Designing a minibinder for a MIP18 family-like protein

How can a helical binder grip a surface made largely of loops, where aromatic rings, prolines and other nonpolar groups lie among exposed backbone and polar side chains? Covering nonpolar surface is generally favorable, but a polar group that loses its water needs a new partner. This is the problem posed by our target, a MIP18 family-like domain-containing protein from Deinococci. All structures and binding effects here are computed, not measured.

The target sequence, possibly one domain of the protein, is: MPQRCAQPARRRAAAGKRLQRRGQPPGRHERLGRRRPALGARPMTLPSEAQVLEALKVVKDPEIPVNVVDLGLIYGVDILEDGNVDITMTLTSVGCPVQDLIRADAEMAVGRLDGVEGVNVEFVWTPPWGPDKMTEDGKRQMRMFGFNV

The starting minibinder, 93 residues long, is: DPFKDEFRRLAEEAAEIYEASGRMAHREAVRLLERIVERMERGLAEFIEDSARRLEEAGADREEALEEIRNVGSYLMFDYRFVRSLLREVESQ

Predicted complex (target, then binder):
């Protein structure tokens, strides 16, 4: 019996990618009776939504060779304080291999950003995608491929 | 455009059925999606007939009418292809 494409559980699972972090060189733990310089920088900051969207532009639809942002496939980005990023997106058609490919590409692209501890991609089908969701750059590229959009 | 609006409505209905398909009998999910496909196929046939009339009536505006017909048709085909993919996925389950 064939099964539906499984979406990852919403439980917090590590994305399986180790983000590159530089180990902090700890200073010596010595105290003097005079003023001390401030300790080093904070360990990390969260990415912005704009940074996540820019990272996603490397991800392309395998059937329509335009990136998922310019196609208007990204419906939401939610950056959690624990460093997890939840991406809600759609596709122009349904299919398990396409979903797995796009999920893997999106996880890799976003997972490289500083401050990201995990990435969850959820595929949704309402509202359905249509050409009006594309950016002007996306439409321009589609016209170059011969689509009347 | 009434054809585009109808196809958007049908695609939304199909997506809702698809998202609910795990909570209904398999045969029912297939039947519901097949009915939407049939409605879209009738809509495509009507669009072709309507487009032929528009071209015959266009006179000097024929080229502009054809460009509009191609554009609307492209939107209809994206919605139709999407709904077909939903049906294929449910049928494979």
């Amino acid at each position: 019996m064939p099964q539906r494409c499984a979406q990852p559980a919403r439980r917090r699972a590590a994305a399986g990618k180790r983000l590159q972090r530089r180990g902090q060189p700890p200073g010596r733990h010595e105290r003097l009776g005079r003023r001390r310089p401030a300790l080093g920088a904070r360990p990390m900051t969260l990415p912005s939504e704009a940074q996540v969207l820019e990272a996603l532009k490397v991800v392309k639809d395998p059937e329509i060779p335009v990136n998922v942002v310019d196609l208007g496939l990204i419906y939401g980005v939610d950056i959690l304080e624990d460093g997890n990023v939840d991406i809600t997106m759609t596709l122009t058609s349904v299919g398990c291999p396409v979903q797995d490919l796009i999920r893997a590409d999106a996880e890799m692209a976003v997972g490289r950003l500083d401050g990201v501890e995990g990435v969850n991609v959820e595929f949704v089908w309402t509202p359905p995608w249509g050409p009006d969701k594309m950016t002007e750059d996306g439409k321009r590229q589609m016209r170059m491929f011969g689509f009347n959009v | 455009d009434p054809f585009k609006d109808e196809f958007r409505r049908l695609a939304e209905e199909a997506a809702e059925i698809y998202e609910a398909s795990g909570r209904m009998a398999h045969r029912e999910a297939v039947r519901l999606l097949e009915r939407i496909v049939e409605r879209m196929e009738r809509g495509l046939a009507e669009f072709i007939e309507d487009s032929a009339r528009r071209l015959e009536e266009a006179g000097a505006d024929r080229e502009e009418a054809l460009e509009e017909i191609r554009n609307v048709g492209s939107y209809l085909m994206f919605d139709y292809r999407f709904v077909r993919s939903l049906l294929r996925e449910v049928e494979s389950q």

The binder meets the target with helices 1 and 3. Each round edits the template, meaning the best design so far.

What does S92N do at the end of helix 3? It ranks about the same, so the template stays. Binder Ser92 only grazes target Pro2, and asparagine finds no lasting partner, which suggests that this position contributes little.

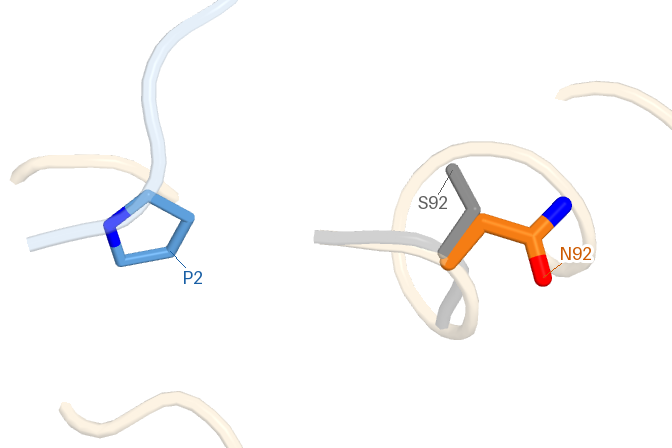
S92N near target Pro2, with the old side chain gray, the new one orange and the target blue. Dashes in these pictures mark polar contacts in a single prediction; some don't hold up in repeat predictions, and the text doesn't count them.

How does R8V+E12M+F82S fare? It ranks worse. In helix 1 of the template, Arg8 hydrogen-bonds to the backbone of target Pro128 and Trp129, and Glu12 rests against Pro128. From helix 3, Phe82 covers target Trp125 and Pro128. The variant cannot be placed reliably on the target, so its contacts are unknown, and no single edit can be blamed.

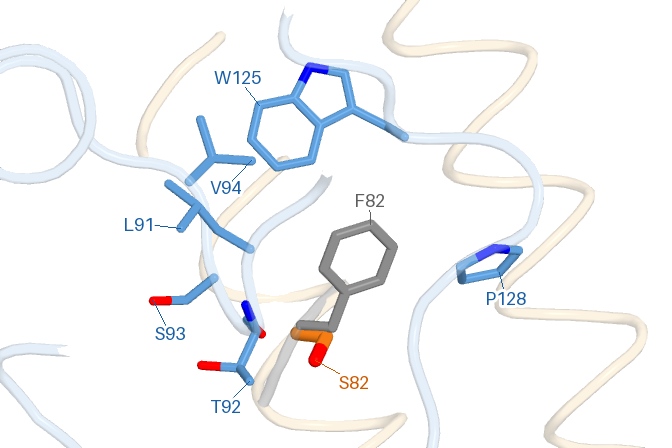
F82S overlaid on the template's pose, near target Trp125 and Pro128.

What about S74H+Y75M+F82T, all in helix 3? This variant is predicted to bind far more weakly. Besides Phe82, it replaces Ser74, which bonds to the backbone of target Asn148, and Tyr75, which lies against target Pro131 and bonds to Asp132. No dependable pose emerges, possibly because two aromatic rings disappear together.

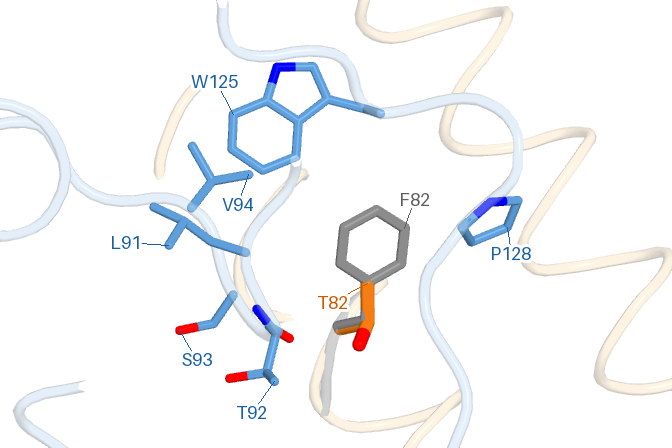
F82T overlaid on the template's pose, near target Trp125 and Pro128.

Where does F78N+F82V+Q93K land? It ranks far worse. Binder Phe78 normally nestles among target Trp129, Pro131, Met142 and Phe147, while the terminal Gln93 touches target Arg4. Polar asparagine seems a poor match for that nonpolar cluster, but the edits come together and the variant's placement is uncertain.

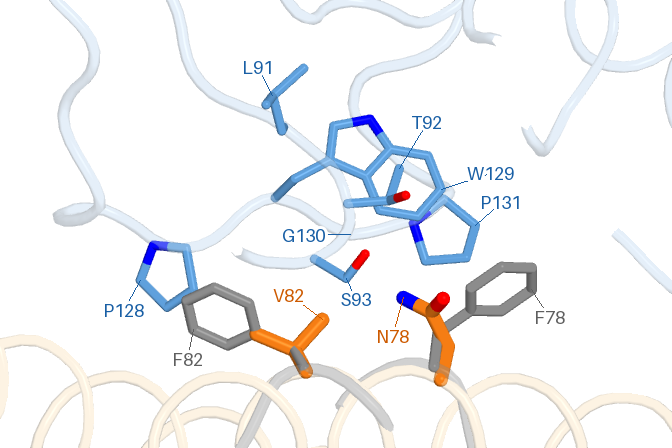
F78N+F82V overlaid on the template's pose, near target Pro128, Trp129 and Pro131.

What happens with A15W in helix 1? The result is expected to be a much weaker binder. The methyl group of Ala15 sits against target Trp125, and with tryptophan there the binder has no convincing pose. The large ring probably lacks room.

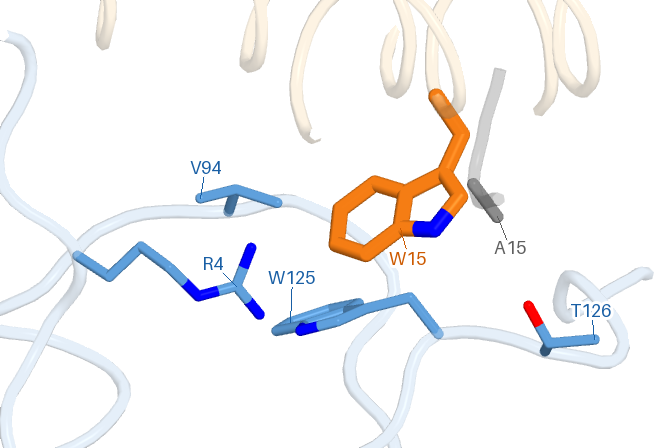
A15W beside target Trp125 and Thr126.

What follows from R70D in helix 3? It ranks far better and becomes the template. Arg70 only brushes target Asn148, whereas Asp70 settles against it. Binder Glu67 also gains a hydrogen bond to Asn148, although Ser74 stops packing there. A short acidic side chain may suit this amide better than a long basic one.

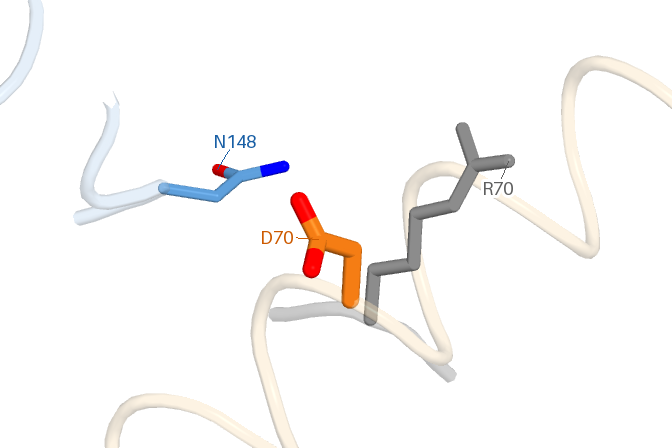
R70D beside target Asn148.

How does Y18M in helix 1 compare? It is expected to reduce affinity. Tyr18 spans target Val94 and Trp125, but methionine reaches only Trp125, and binder Glu19 loses a hydrogen bond to target Thr126. The broad ring appears to cover this patch better than a flexible chain.

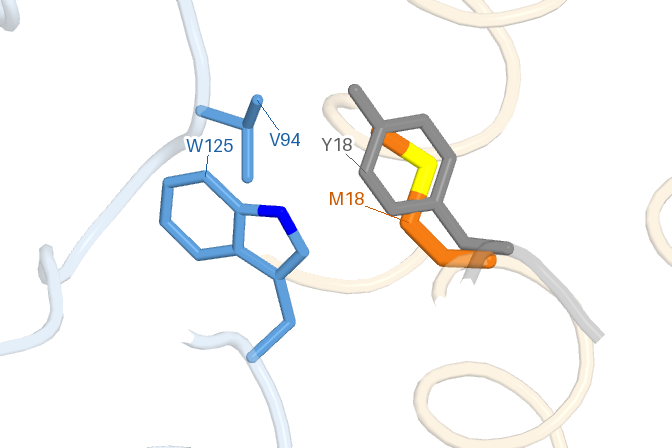
Y18M beside target Val94 and Trp125.

What comes of R8E+E57G+L86V? The combination ranks worse. Glu8 loses arginine's bonds to the target backbone, the shorter Val86 in helix 3 scarcely reaches target Val94, and Asp70 no longer packs against target Asn148. Binder position 57 has no steady target contact either way, though glycine could destabilize helix 2. Any of these might contribute.

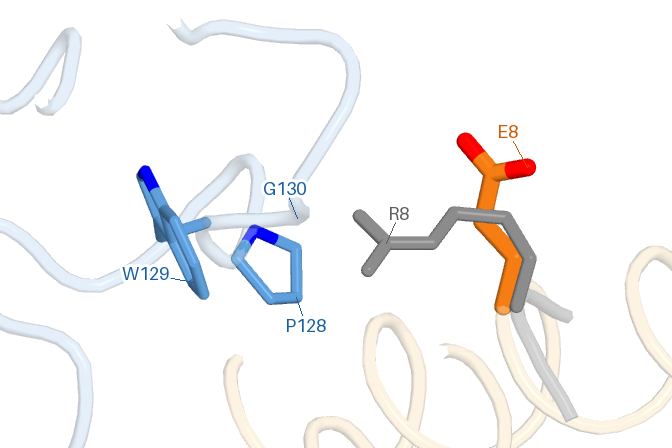
R8E near target Pro128, Trp129 and Gly130.

What does E67D do in helix 3? The design is predicted to bind more tightly, and the edit is carried forward. Both Glu67 and Asp67 hydrogen-bond to target Asn148 in the same ways, so the contacts do not explain the gain. Perhaps the shorter chain gives up less freedom on binding.

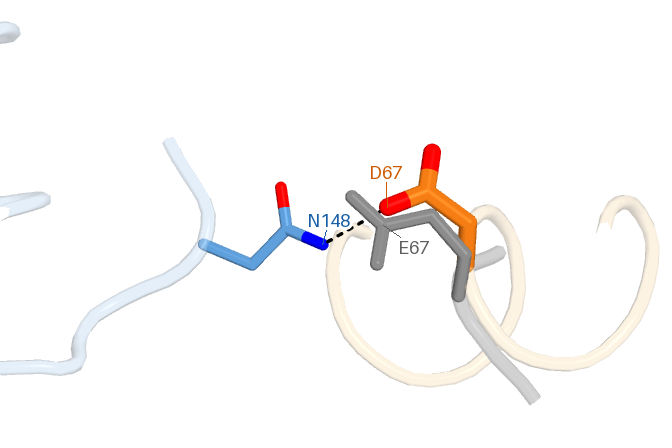
E67D beside target Asn148.

How does S85Y fare, farther along that helix? It ranks far worse. Ser85 fits against target Ser93 and Val94 and bonds to the Val94 backbone. Tyrosine keeps the packing but trades that bond for one to target Glu63. The backbone bond, or serine's small size, seems to matter more than the new contact.

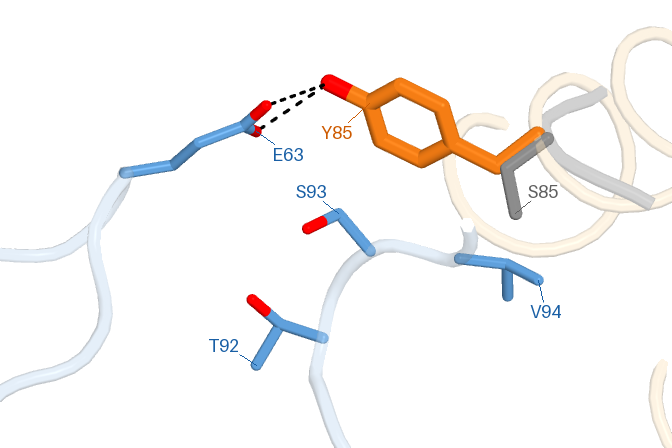
S85Y among target Glu63, Ser93 and Val94.

What is the effect of Y75V+F78Y+F82N? It is expected to reduce affinity greatly. The edits remove the rings that cover target Pro131, Trp125 and Pro128 from binder positions 75 and 82, and add a hydroxyl to the ring facing target Met142 and Phe147. Disrupted nonpolar packing is plausible, but there is no trustworthy pose to confirm it.

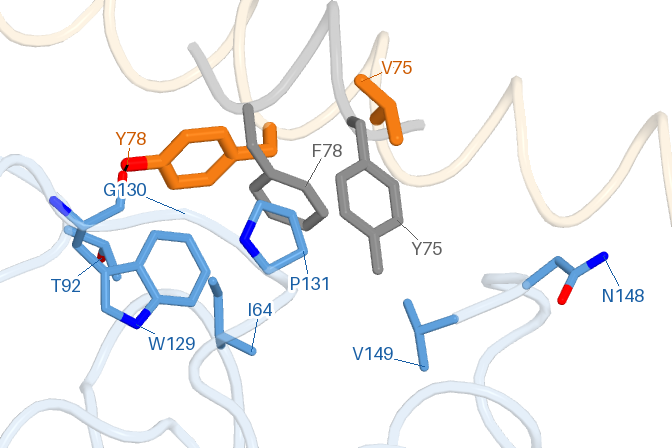
Y75V+F78Y overlaid on the template's pose, near target Trp129, Pro131 and Val149.

Where does R8E+S74V+E89F stand? It ranks worse. Val74 meets target Phe147 more fully than serine does, and Phe89 extends beyond target Val94 to Arg4, Cys5 and Cys96. However, Glu8 loses arginine's hold on target Pro128 and Trp129, and binder Ala15, Tyr18 and Tyr75 each lose some packing. The losses apparently outweigh the gains.

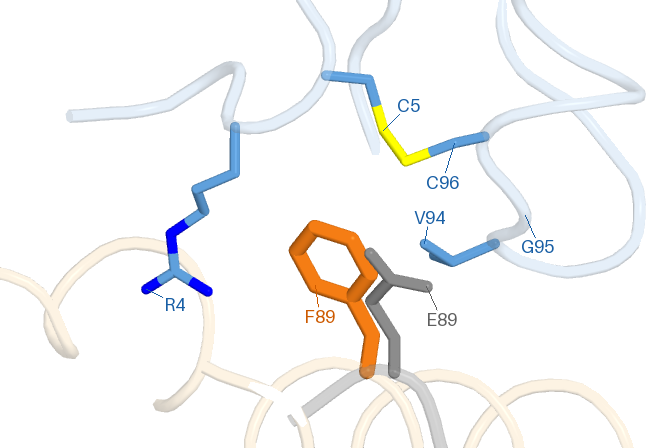
E89F among target Arg4, Cys5, Val94 and Cys96.

What does R8D do alone? This design is predicted to bind far more weakly. Asp8 makes no steady contact, and a new salt bridge from binder Lys4 to target Asp132 does not compensate. Arginine can donate hydrogen bonds to backbone carbonyls, whereas aspartate, glutamate and valine side chains cannot, which may explain the pattern at this position.

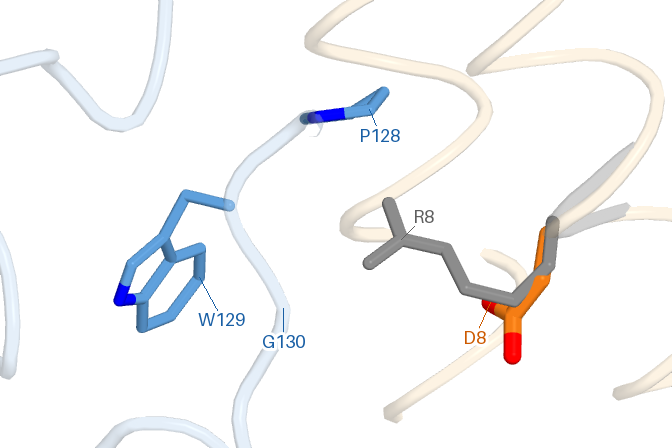
R8D near target Pro128, Trp129 and Gly130.

And A15F? It ranks far worse. Alanine's contact with target Trp125 gives way to a binder that cannot be placed with confidence. As with tryptophan, crowding is the likely cause.

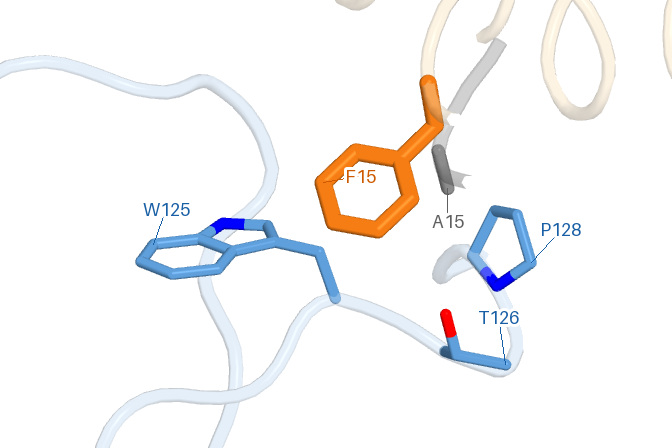
A15F near target Trp125, Thr126 and Pro128.

How does N71H+S74V+E89F compare? It is expected to enhance affinity and becomes the template. In helix 3, His71 keeps asparagine's bond to the backbone of target Asn148 and adds packing against Val149. Val74 leans on target Phe147, and Phe89 covers target Cys5, Val94 and Cys96, where glutamate reaches only Val94. Binder Met77 and Phe78 gain contacts with target Phe147 and Ile64, respectively, while Ala15 and Tyr18 lose some packing. The earlier round with S74V+E89F differs both in losing Arg8 and in lacking His71, so the credit cannot go to one edit.

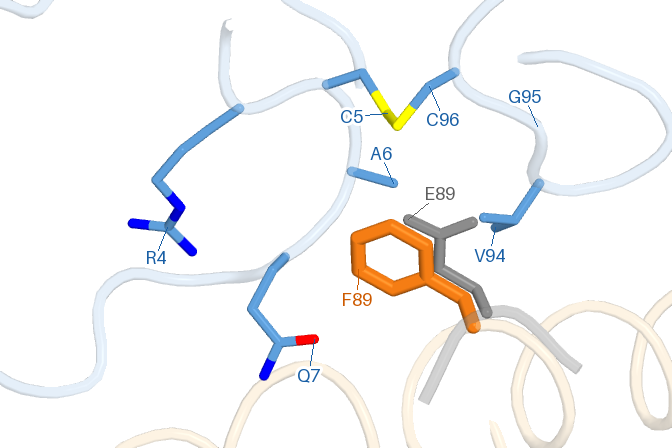
E89F among target Cys5, Val94 and Cys96.

What happens with R81Y+S85M+F89L in helix 3? The variant is expected to be a weaker binder. Arg81 forms a salt bridge with target Glu63 and a hydrogen bond to Thr92, whereas tyrosine merely skims Ser93. Met85 loses serine's bond to the backbone of target Val94. The pose shifts, bringing binder Met85, Leu86 and Leu89 against target Trp125, which apparently does not repay the lost polar bonds and Phe89 contacts.

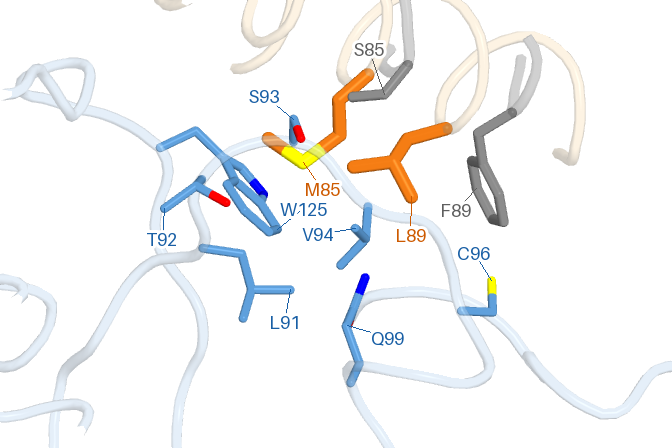
S85M+F89L near target Ser93, Val94, Cys96 and Trp125.

The best design overall carries E67D+R70D+N71H+S74V+E89F. It ranks far better than the start, and its interface is predicted with confidence.

Its sequence is: DPFKDEFRRLAEEAAEIYEASGRMAHREAVRLLERIVERMERGLAEFIEDSARRLEEAGADREEALDEIDHVGVYLMFDYRFVRSLLRFVESQ

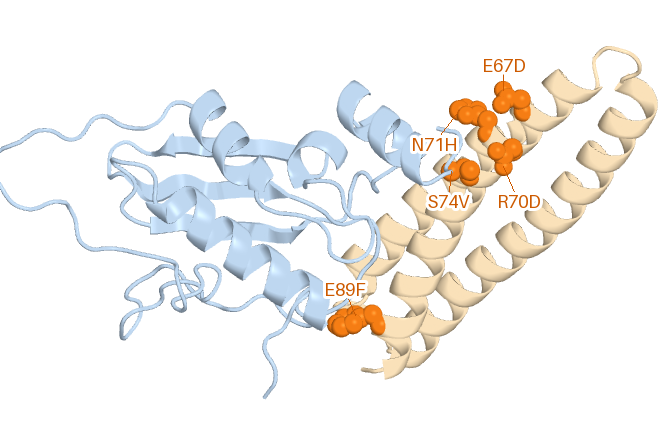
The final complex, with the target pale blue, the binder pale orange and the side chains that differ from the start as orange spheres.

What, then, does this target want from a binder? The predictions favor an aromatic center on helix 3: Tyr75 against target Pro131 and Asp132, Phe78 in the cluster around Trp129 and Phe147, and Phe82 over Trp125 and Pro128, although these rings are only ever replaced in combination. They also favor short acidic side chains at binder positions 67 and 70, facing target Asn148. As a group, His71, Val74 and Phe89 extend the packing to target Val149, Phe147 and the cysteines near Val94.

Around that center, the predictions favor Arg8 and Ser85 as partners for the target's exposed backbone, a small alanine at position 15 and a broad tyrosine at 18. Arg81 pairs with target Glu63, though its value is not tested alone. The changes to avoid are acids at binder position 8, bulky rings at 15 or 85, and stripping several aromatic rings from the center at once.